A binder for this site faces a mixed chemical problem: a face of β-strands where aromatic and aliphatic side chains lie among charged ones, many of them acidic. It has to cover the greasy parts without stranding the charges. The target is a putative conserved secreted protein from an unclassified Synechococcus, possibly just one domain of it, and the binder is a nanobody.

Target: MKLTPLLSALLLSAAPVVADDFLYLKCDTKIKYNMISPYPEEGEKDHVIYYEVDLKNKILTDLAYIDETYEVKIENGVIFQTSEDYDEEKMLTETMTTEISFDPPGRIVSRASAKSVDNSFEYTAELRGVCETSNTGYEAE

Starting nanobody: DVQLQESGGGLVQAGGSLRLSCAASGSILGFLVVGWWRQAPGKEREFVARIFLNTNPKLADSVKGRFTISIDSAENTLALQMNRLKPEDTAVYYCFATNLREYWGQGTQVTVSS

Predicted starting complex, target first:
């Protein structure tokens, strides 16, 4: 009798290939912030970020506390994200850049800034840390 | 996106009190700074109050002694208790939070009539 149909069925039953379109990262970081306006203030905090990377569509999602998605470029095992947004209601310009090494897993550096047009608010932050791959997604709180 | 949702605004007579609440789509304790800003029509945004990492709060001089800011970790909310309200306190009040980025709520109207 034919063993070939059984091998074909086994290949079909072992095909969660769809799950391989995603990469999960846990990044242990330190974030340093600088409030420039209205009150000069700076501080730092240890911060854990959980990322989902949609490798097919090149989308980075921050899963730690907030579902935030970003289109990214992926080159030589490094994720590059850059954004600049203007919030017309708040008259606020925001920028963010992020660089994550993931193949091999390693360094993350991110920089963010926000400034209002009227100069009543200005804020910057820098995040540095190390990421590692995870076999699980974002952990529920 | 982060979702911050304010509630508790309304119309109150001078001398009255209101309590504003801000709910976050993630853990409120996950932010570095949480607080409140306000904006009256035709005016610039004005700082009201903030809490850094659940430490002692900072309040604007114009509201010290009248306003209190707090975090209710069980309800996952940030609150602003406003007492002895004055017509000058009339504004849209915005919840504000930061970590790597900054986030703003949609605002809630507070109107203090004389």
């Amino acid at each position: 009798m034919k063993l070939t149909p059984l091998l074909s069925a086994l290949l079909l039953s072992a095909a969660p290939v769809v799950a391989d379109d995603f990469l999960y990262l846990k990044c242990d970081t330190k974030i340093k912030y600088n409030m420039i306006s209205p009150y000069p203030e700076e501080g730092e905090k240890d911060h854990v970020i959980y990322y989902e990377v949609d490798l097919k569509n090149k989308i980075l999602t921050d899963l730690a506390y907030i579902d935030e998605t970003y289109e990214v470029k992926i080159e030589n095992g490094v994720i590059f994200q850059t954004s600049e947004d203007y919030d017309e209601e708040k008259m606020l310009t925001e920028t963010m850049t992020t660089e994550i090494s993931f193949d091999p897993p390693g360094r993350i550096v991110s920089r963010a800034s926000a400034k209002s047009v009227d100069n009543s608010f200005e804020y910057t932050a820098e995040l540095r840390g190390v990421c590692e791959t995870s076999n699980t997604g974002y952990e529920a709180e | 996106d982060v979702q911050l949702q304010e509630s508790g605004g309304g119309l109150v007579q001078a001398g009255g009190s209101l309590r504003l609440s801000c709910a976050a789509s993630g853990s409120i304790l996950g932010f570095l700074v949480v607080g409140w800003w306000r904006q009256a029509p035709g005016k610039e945004r004005e700082f009201v109050a903030r809490i850094f990492l659940n430490t002692n709060p900072k309040l604007a001089d114009s509201v010290k002694g009248r306003f209190t800011i707090s975090i209710d970790s069980a309800e996952n909310t940030l609150a602003l208790q406003m007492n002895r309200l004055k017509p000058e306190d009339t504004a849209v009040y915005y919840c504000f939070a930061t970590n790597l980025r900054e986030y703003w709520g949609q605002g809630t109207q507070v109107t203090v009539s004389s």

Structures and binding verdicts alike are computed here, and none is measured. Numbering is sequential along each chain and follows no antibody scheme. Every mutation is in the binder, and each design is compared with the parent, the best design so far.

What does L53N do in CDR2, where the leucine rests against target K45?

Prediction: The design is more likely to bind, by the model, and becomes the parent. Asparagine keeps the contact, and its polar amide may be a better neighbor for a charged lysine.

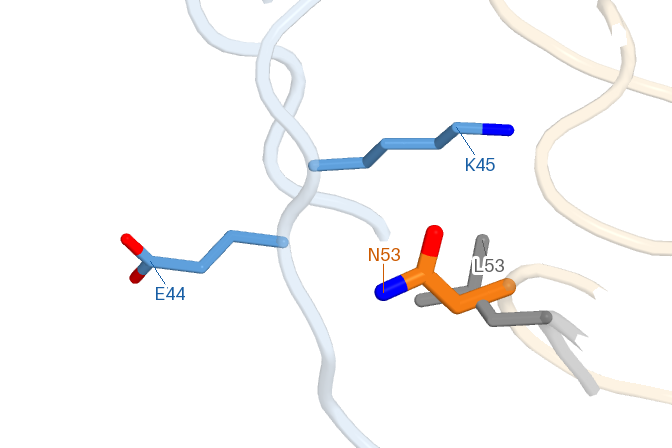
L53N beside target E44 and K45, with the old side chain gray, the new one orange and target residues blue. Only one of the repeated predictions is pictured each time, with dashes for its possible hydrogen bonds; the discussion ignores those that don't recur across predictions.

Binder R50, also in CDR2, forms a salt bridge with target E41 and a hydrogen bond to Y39. What follows from R50S?

Prediction: Binding is expected to be about the same, so the parent stays. Serine keeps the hydrogen bond but loses the salt bridge, which suggests that this ion pair adds little.

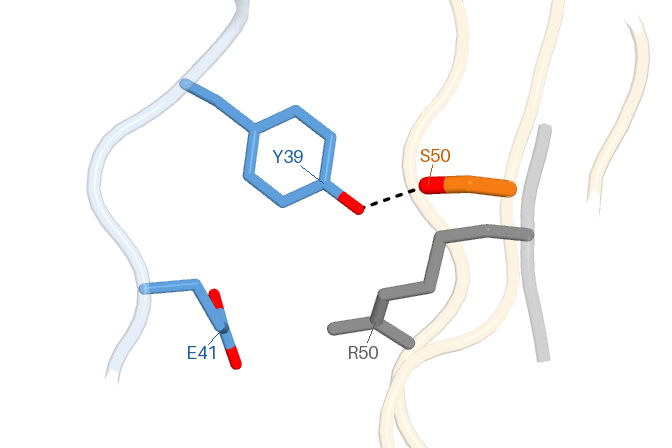
R50S with target Y39 and E41.

In CDR3, binder R101 pairs with target E68. How does R101K compare?

Prediction: The model sees no real difference, and the parent is retained. Lysine preserves the salt bridge and lies against target M96, so either positive side chain seems to serve.

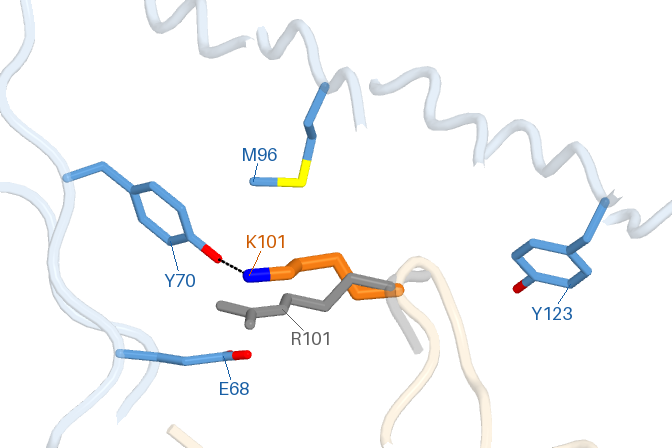
R101K with target E68, Y70, M96 and Y123.

Binder L32 in CDR1 touches target Y33 and K45. Does moving its branch point, through L32I, matter?

Prediction: This design is predicted to bind better and is the new parent. Isoleucine keeps those neighbors and also reaches target I31, probably fitting the nonpolar patch more closely.

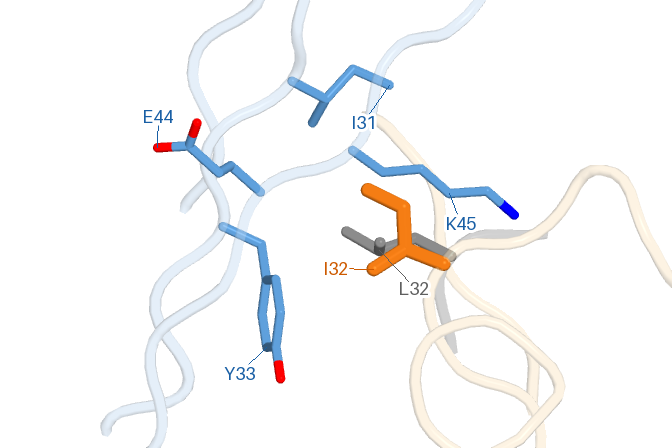
L32I with target I31, Y33, E44 and K45.

With that isoleucine against target I31, Y33 and K45, what comes of I32Q?

Prediction: The mutation is computed to be unfavorable, and isoleucine stays. Glutamine still touches target Y33 and K45 but lets go of I31. An amide is likely a poor cover for this hydrocarbon surface.

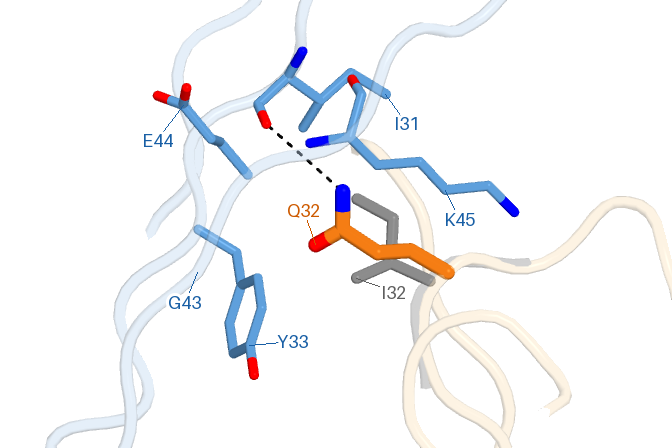
I32Q with target I31, Y33, G43, E44 and K45.

Binder R50 pairs with target E41, while binder F52 in CDR2 lies on target Y33 and G43. What about R50K with F52Y?

Prediction: The design is predicted to bind far worse and is dropped. Lysine retains the salt bridge, and tyrosine adds a hydrogen bond to the backbone of target E44. Elsewhere, binder K58 leaves target Y39 and binder D1 approaches the like-charged E68 of the target. These shifts do not clearly explain so large a loss, and neither mutation can be singled out.

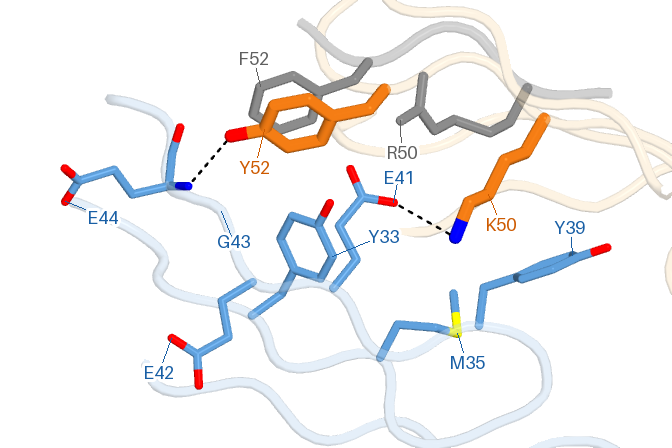
R50K and F52Y with target Y33, M35, Y39 and E41 through E44.

How does the interface take V33P with R50Q, given that binder V33 in CDR1 sits on target Y33 and binder R50 pairs with target E41?

Prediction: This design is far less likely to bind, by the model, and the parent stands. No reliable pose emerges, so there are no new contacts to read. Proline removes a backbone NH and may distort the strand. Since serine is tolerated at 50, proline is the likelier cause, though it is not tested alone.

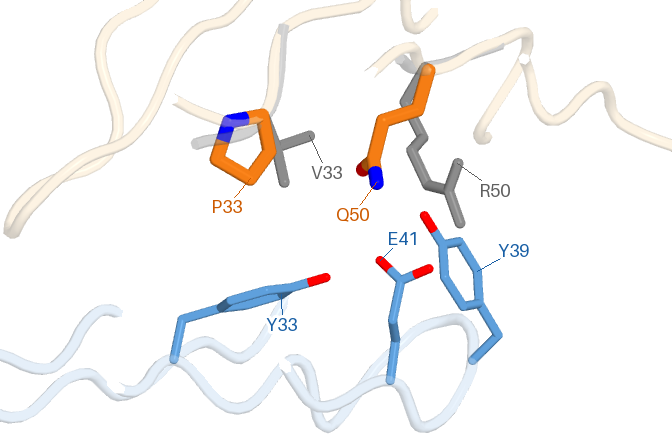
V33P and R50Q laid onto the parent's pose, with target Y33, Y39 and E41.

Binder G30 in CDR1 only grazes target K45 and H47, and binder F52 still covers target Y33 and G43. What do G30E and F52Y do together?

Prediction: The pair is computed to be neutral and is not kept. Glutamate remains at the margin, and tyrosine again bonds to the backbone of target E44, with no net benefit. Tyrosine is thus tolerable in this setting, hinting that the earlier loss involves R50K or that particular pairing.

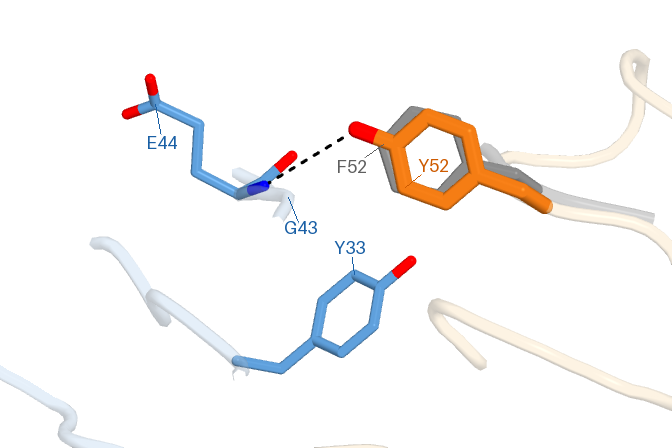
F52Y with target Y33, G43 and E44.

Binder T98 in CDR3 leans on target Y123. What happens with T98I?

Prediction: The mutation is expected to help, and it joins the parent. Isoleucine touches both target F121 and Y123, while neighboring binder L100 reaches target L127. Replacing a hydroxyl with hydrocarbon plausibly suits these rings, even though binder R101 loses a salt bridge to target E94.

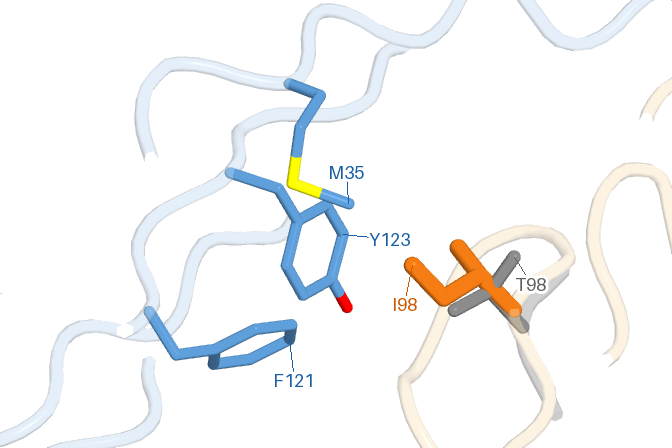
T98I with target M35, F121 and Y123.

Binder L29 in CDR1 hydrogen-bonds to target K45 through its backbone. What is the effect of L29D?

Prediction: Expected binding holds steady, and leucine stays. The backbone bond persists, and aspartate forms no salt bridge with the lysine. The main chain appears to do the work here.

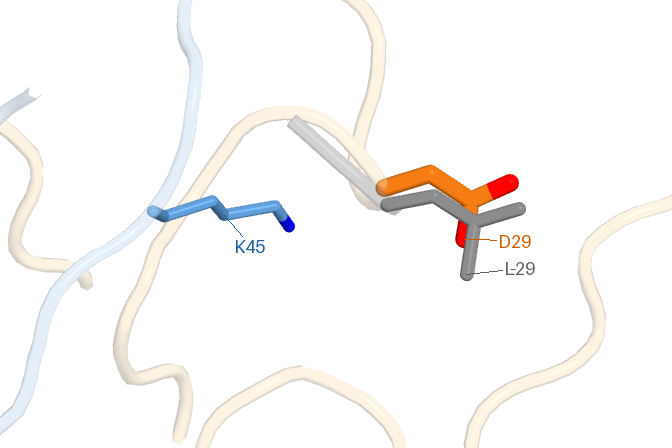
L29D with target K45.

Binder N99 in CDR3 makes only glancing contact with target I31, H47, Y65 and A125. How does N99L fare?

Prediction: It is computed to make little difference, so the parent is unchanged. Leucine settles against target I31 and H47, but binder F31 loses a backbone hydrogen bond to target K45. The two effects may cancel.

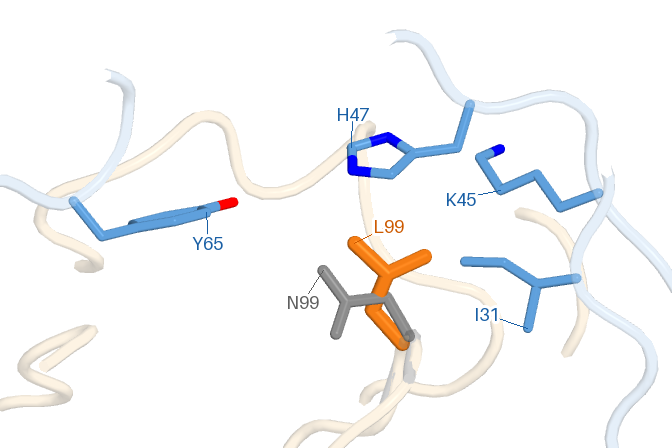
N99L with target I31, K45, H47 and Y65.

Binder E102 in CDR3 touches target A114 and F121, hydrogen-bonds to Y123 and sits against the like-charged E94. What if E102S accompanies N99L at the loosely engaged asparagine?

Prediction: The design is about as likely to bind as the parent, by the model, and is set aside. Leucine again meets target I31 and H47. Serine hydrogen-bonds to target E94, and binder R101 regains its salt bridge there, but contact with target A114 disappears.

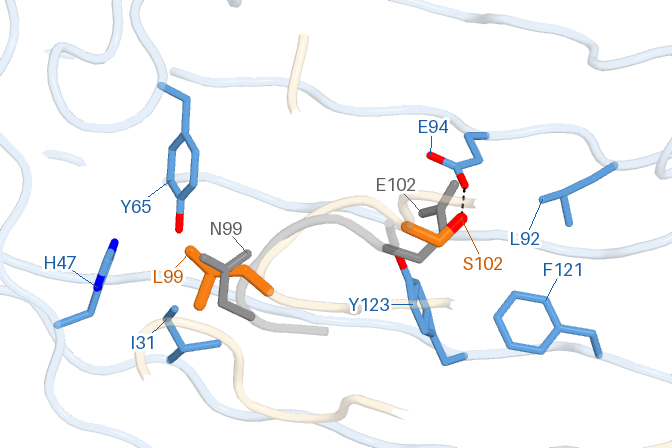
N99L and E102S with target I31, H47, Y65, L92, E94, F121 and Y123.

And what of E102S alone, replacing that same glutamate between target E94 and the aromatic rings?

Prediction: Again the model finds no clear change, and glutamate stays. Serine bonds to target E94 and keeps the backbone link to Y123. Relief from charge repulsion may be offset by the shorter side chain covering less surface.

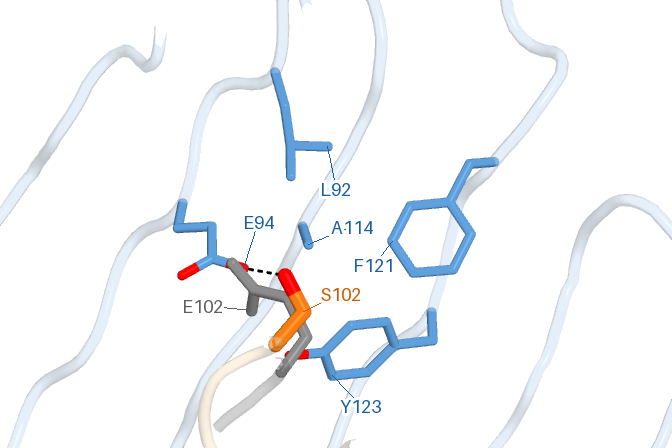
E102S with target L92, E94, A114, F121 and Y123.

Binder F31 in CDR1 touches target Y65 and bonds to K45 through its backbone, while binder N99 skims target I31 and H47. Where do F31Y and N99S lead?

Prediction: They are expected neither to help nor to hurt, and the parent carries on. Tyrosine repeats the phenylalanine's contacts, and serine is as loosely engaged as asparagine. Neither hydroxyl seems to find a partner.

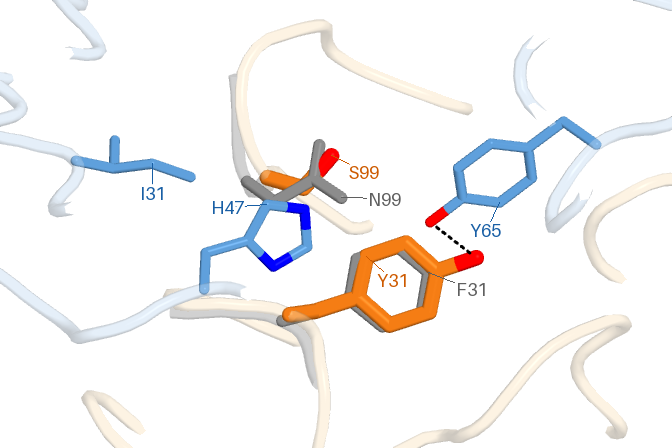
F31Y and N99S with target I31, H47 and Y65.

Binder F52 now spans target Y33, E41 and G43, and binder N99 still only brushes target I31 and H47. What results from F52L with N99L?

Prediction: The pair is computed to be favorable, and both mutations enter the parent. Binder L52 keeps only the contact with target E41, while L99 rests on target I31 and H47. Because N99L alone is neutral, the gain points to F52L, by itself or in combination. A smaller side chain might let the surfaces settle, but the contacts do not show why.

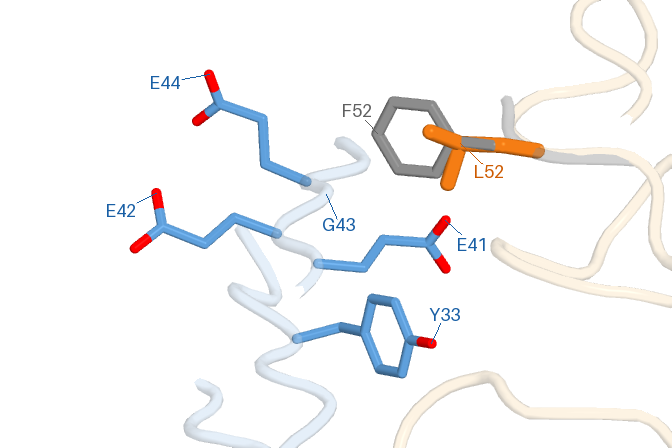
F52L with target Y33 and E41 through E44.

Binder I32 now fits among target I31, Y33, G43, E44 and K45. How does I32M compare?

Prediction: The design is predicted to bind about equally well, and isoleucine is kept. Methionine reaches the same residues. Across the variants at 32, a nonpolar side chain that reaches target I31 appears to be what counts.

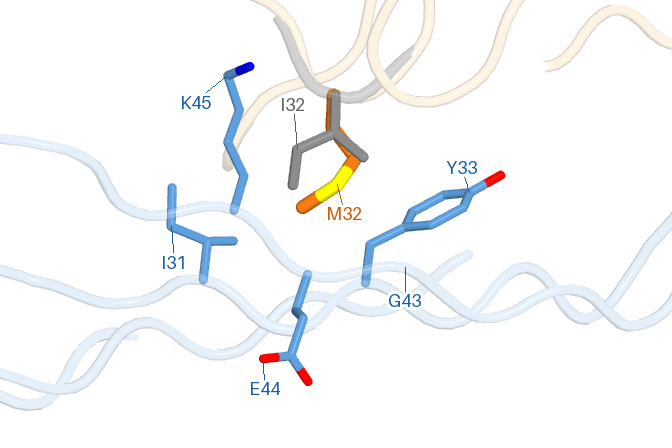
I32M with target I31, Y33, G43, E44 and K45.

Binder L99 lies against target I31 and H47. What does L99P bring?

Prediction: The mutation is expected to hurt, so leucine remains. Proline touches target Y65 instead, binder I98 leaves target F121, and binder R101 loses its salt bridge to target E68. Since asparagine, serine and leucine all appear acceptable here, proline's rigid backbone probably disturbs CDR3.

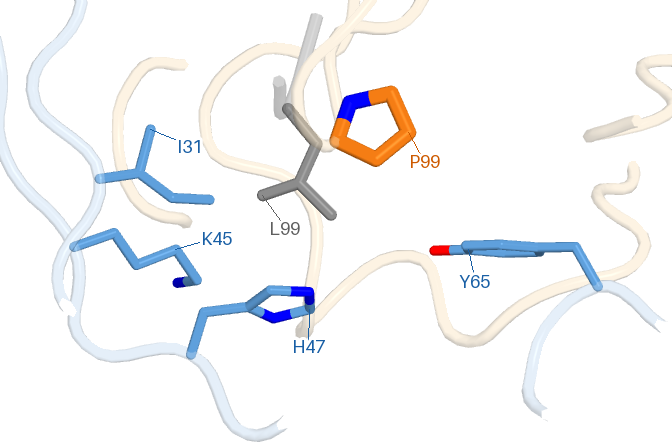
L99P with target I31, K45, H47 and Y65.

The best design overall carries L32I, F52L, L53N, T98I and N99L. It is predicted to bind far better than the start, with a confidently modelled interface.

Final nanobody: DVQLQESGGGLVQAGGSLRLSCAASGSILGFIVVGWWRQAPGKEREFVARILNNTNPKLADSVKGRFTISIDSAENTLALQMNRLKPEDTAVYYCFAILLREYWGQGTQVTVSS

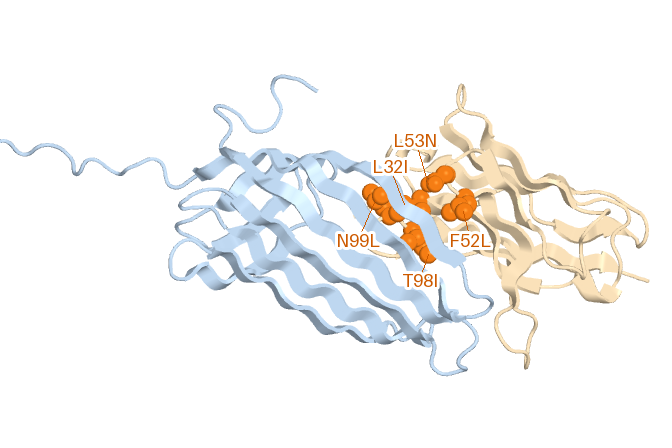
The final complex, with the target pale blue, the binder pale orange and side chains that differ from the start as orange spheres.

The predictions favor nonpolar cover for this target's hydrophobic patches: isoleucine or methionine at binder 32 against target I31 and Y33, and isoleucine at binder 98 against target F121 and Y123. They also favor asparagine at binder 53 and leucine at 52, the latter seen only alongside L99. Binder L100 on target A112, A125 and L127, and the framework aromatics W37, F47 and W104 around target P38, Y39 and F121, complete the modelled interface, though none is varied.

Charge looks more negotiable. Arginine or lysine at binder 101 can pair with target E68, and serine can stand in at binder 50 or 102. The predictions argue against glutamine at 32, proline at 99, and the pairs V33P with R50Q and R50K with F52Y. On this site, they reward well-fitted nonpolar side chains more than added hydrogen bonds.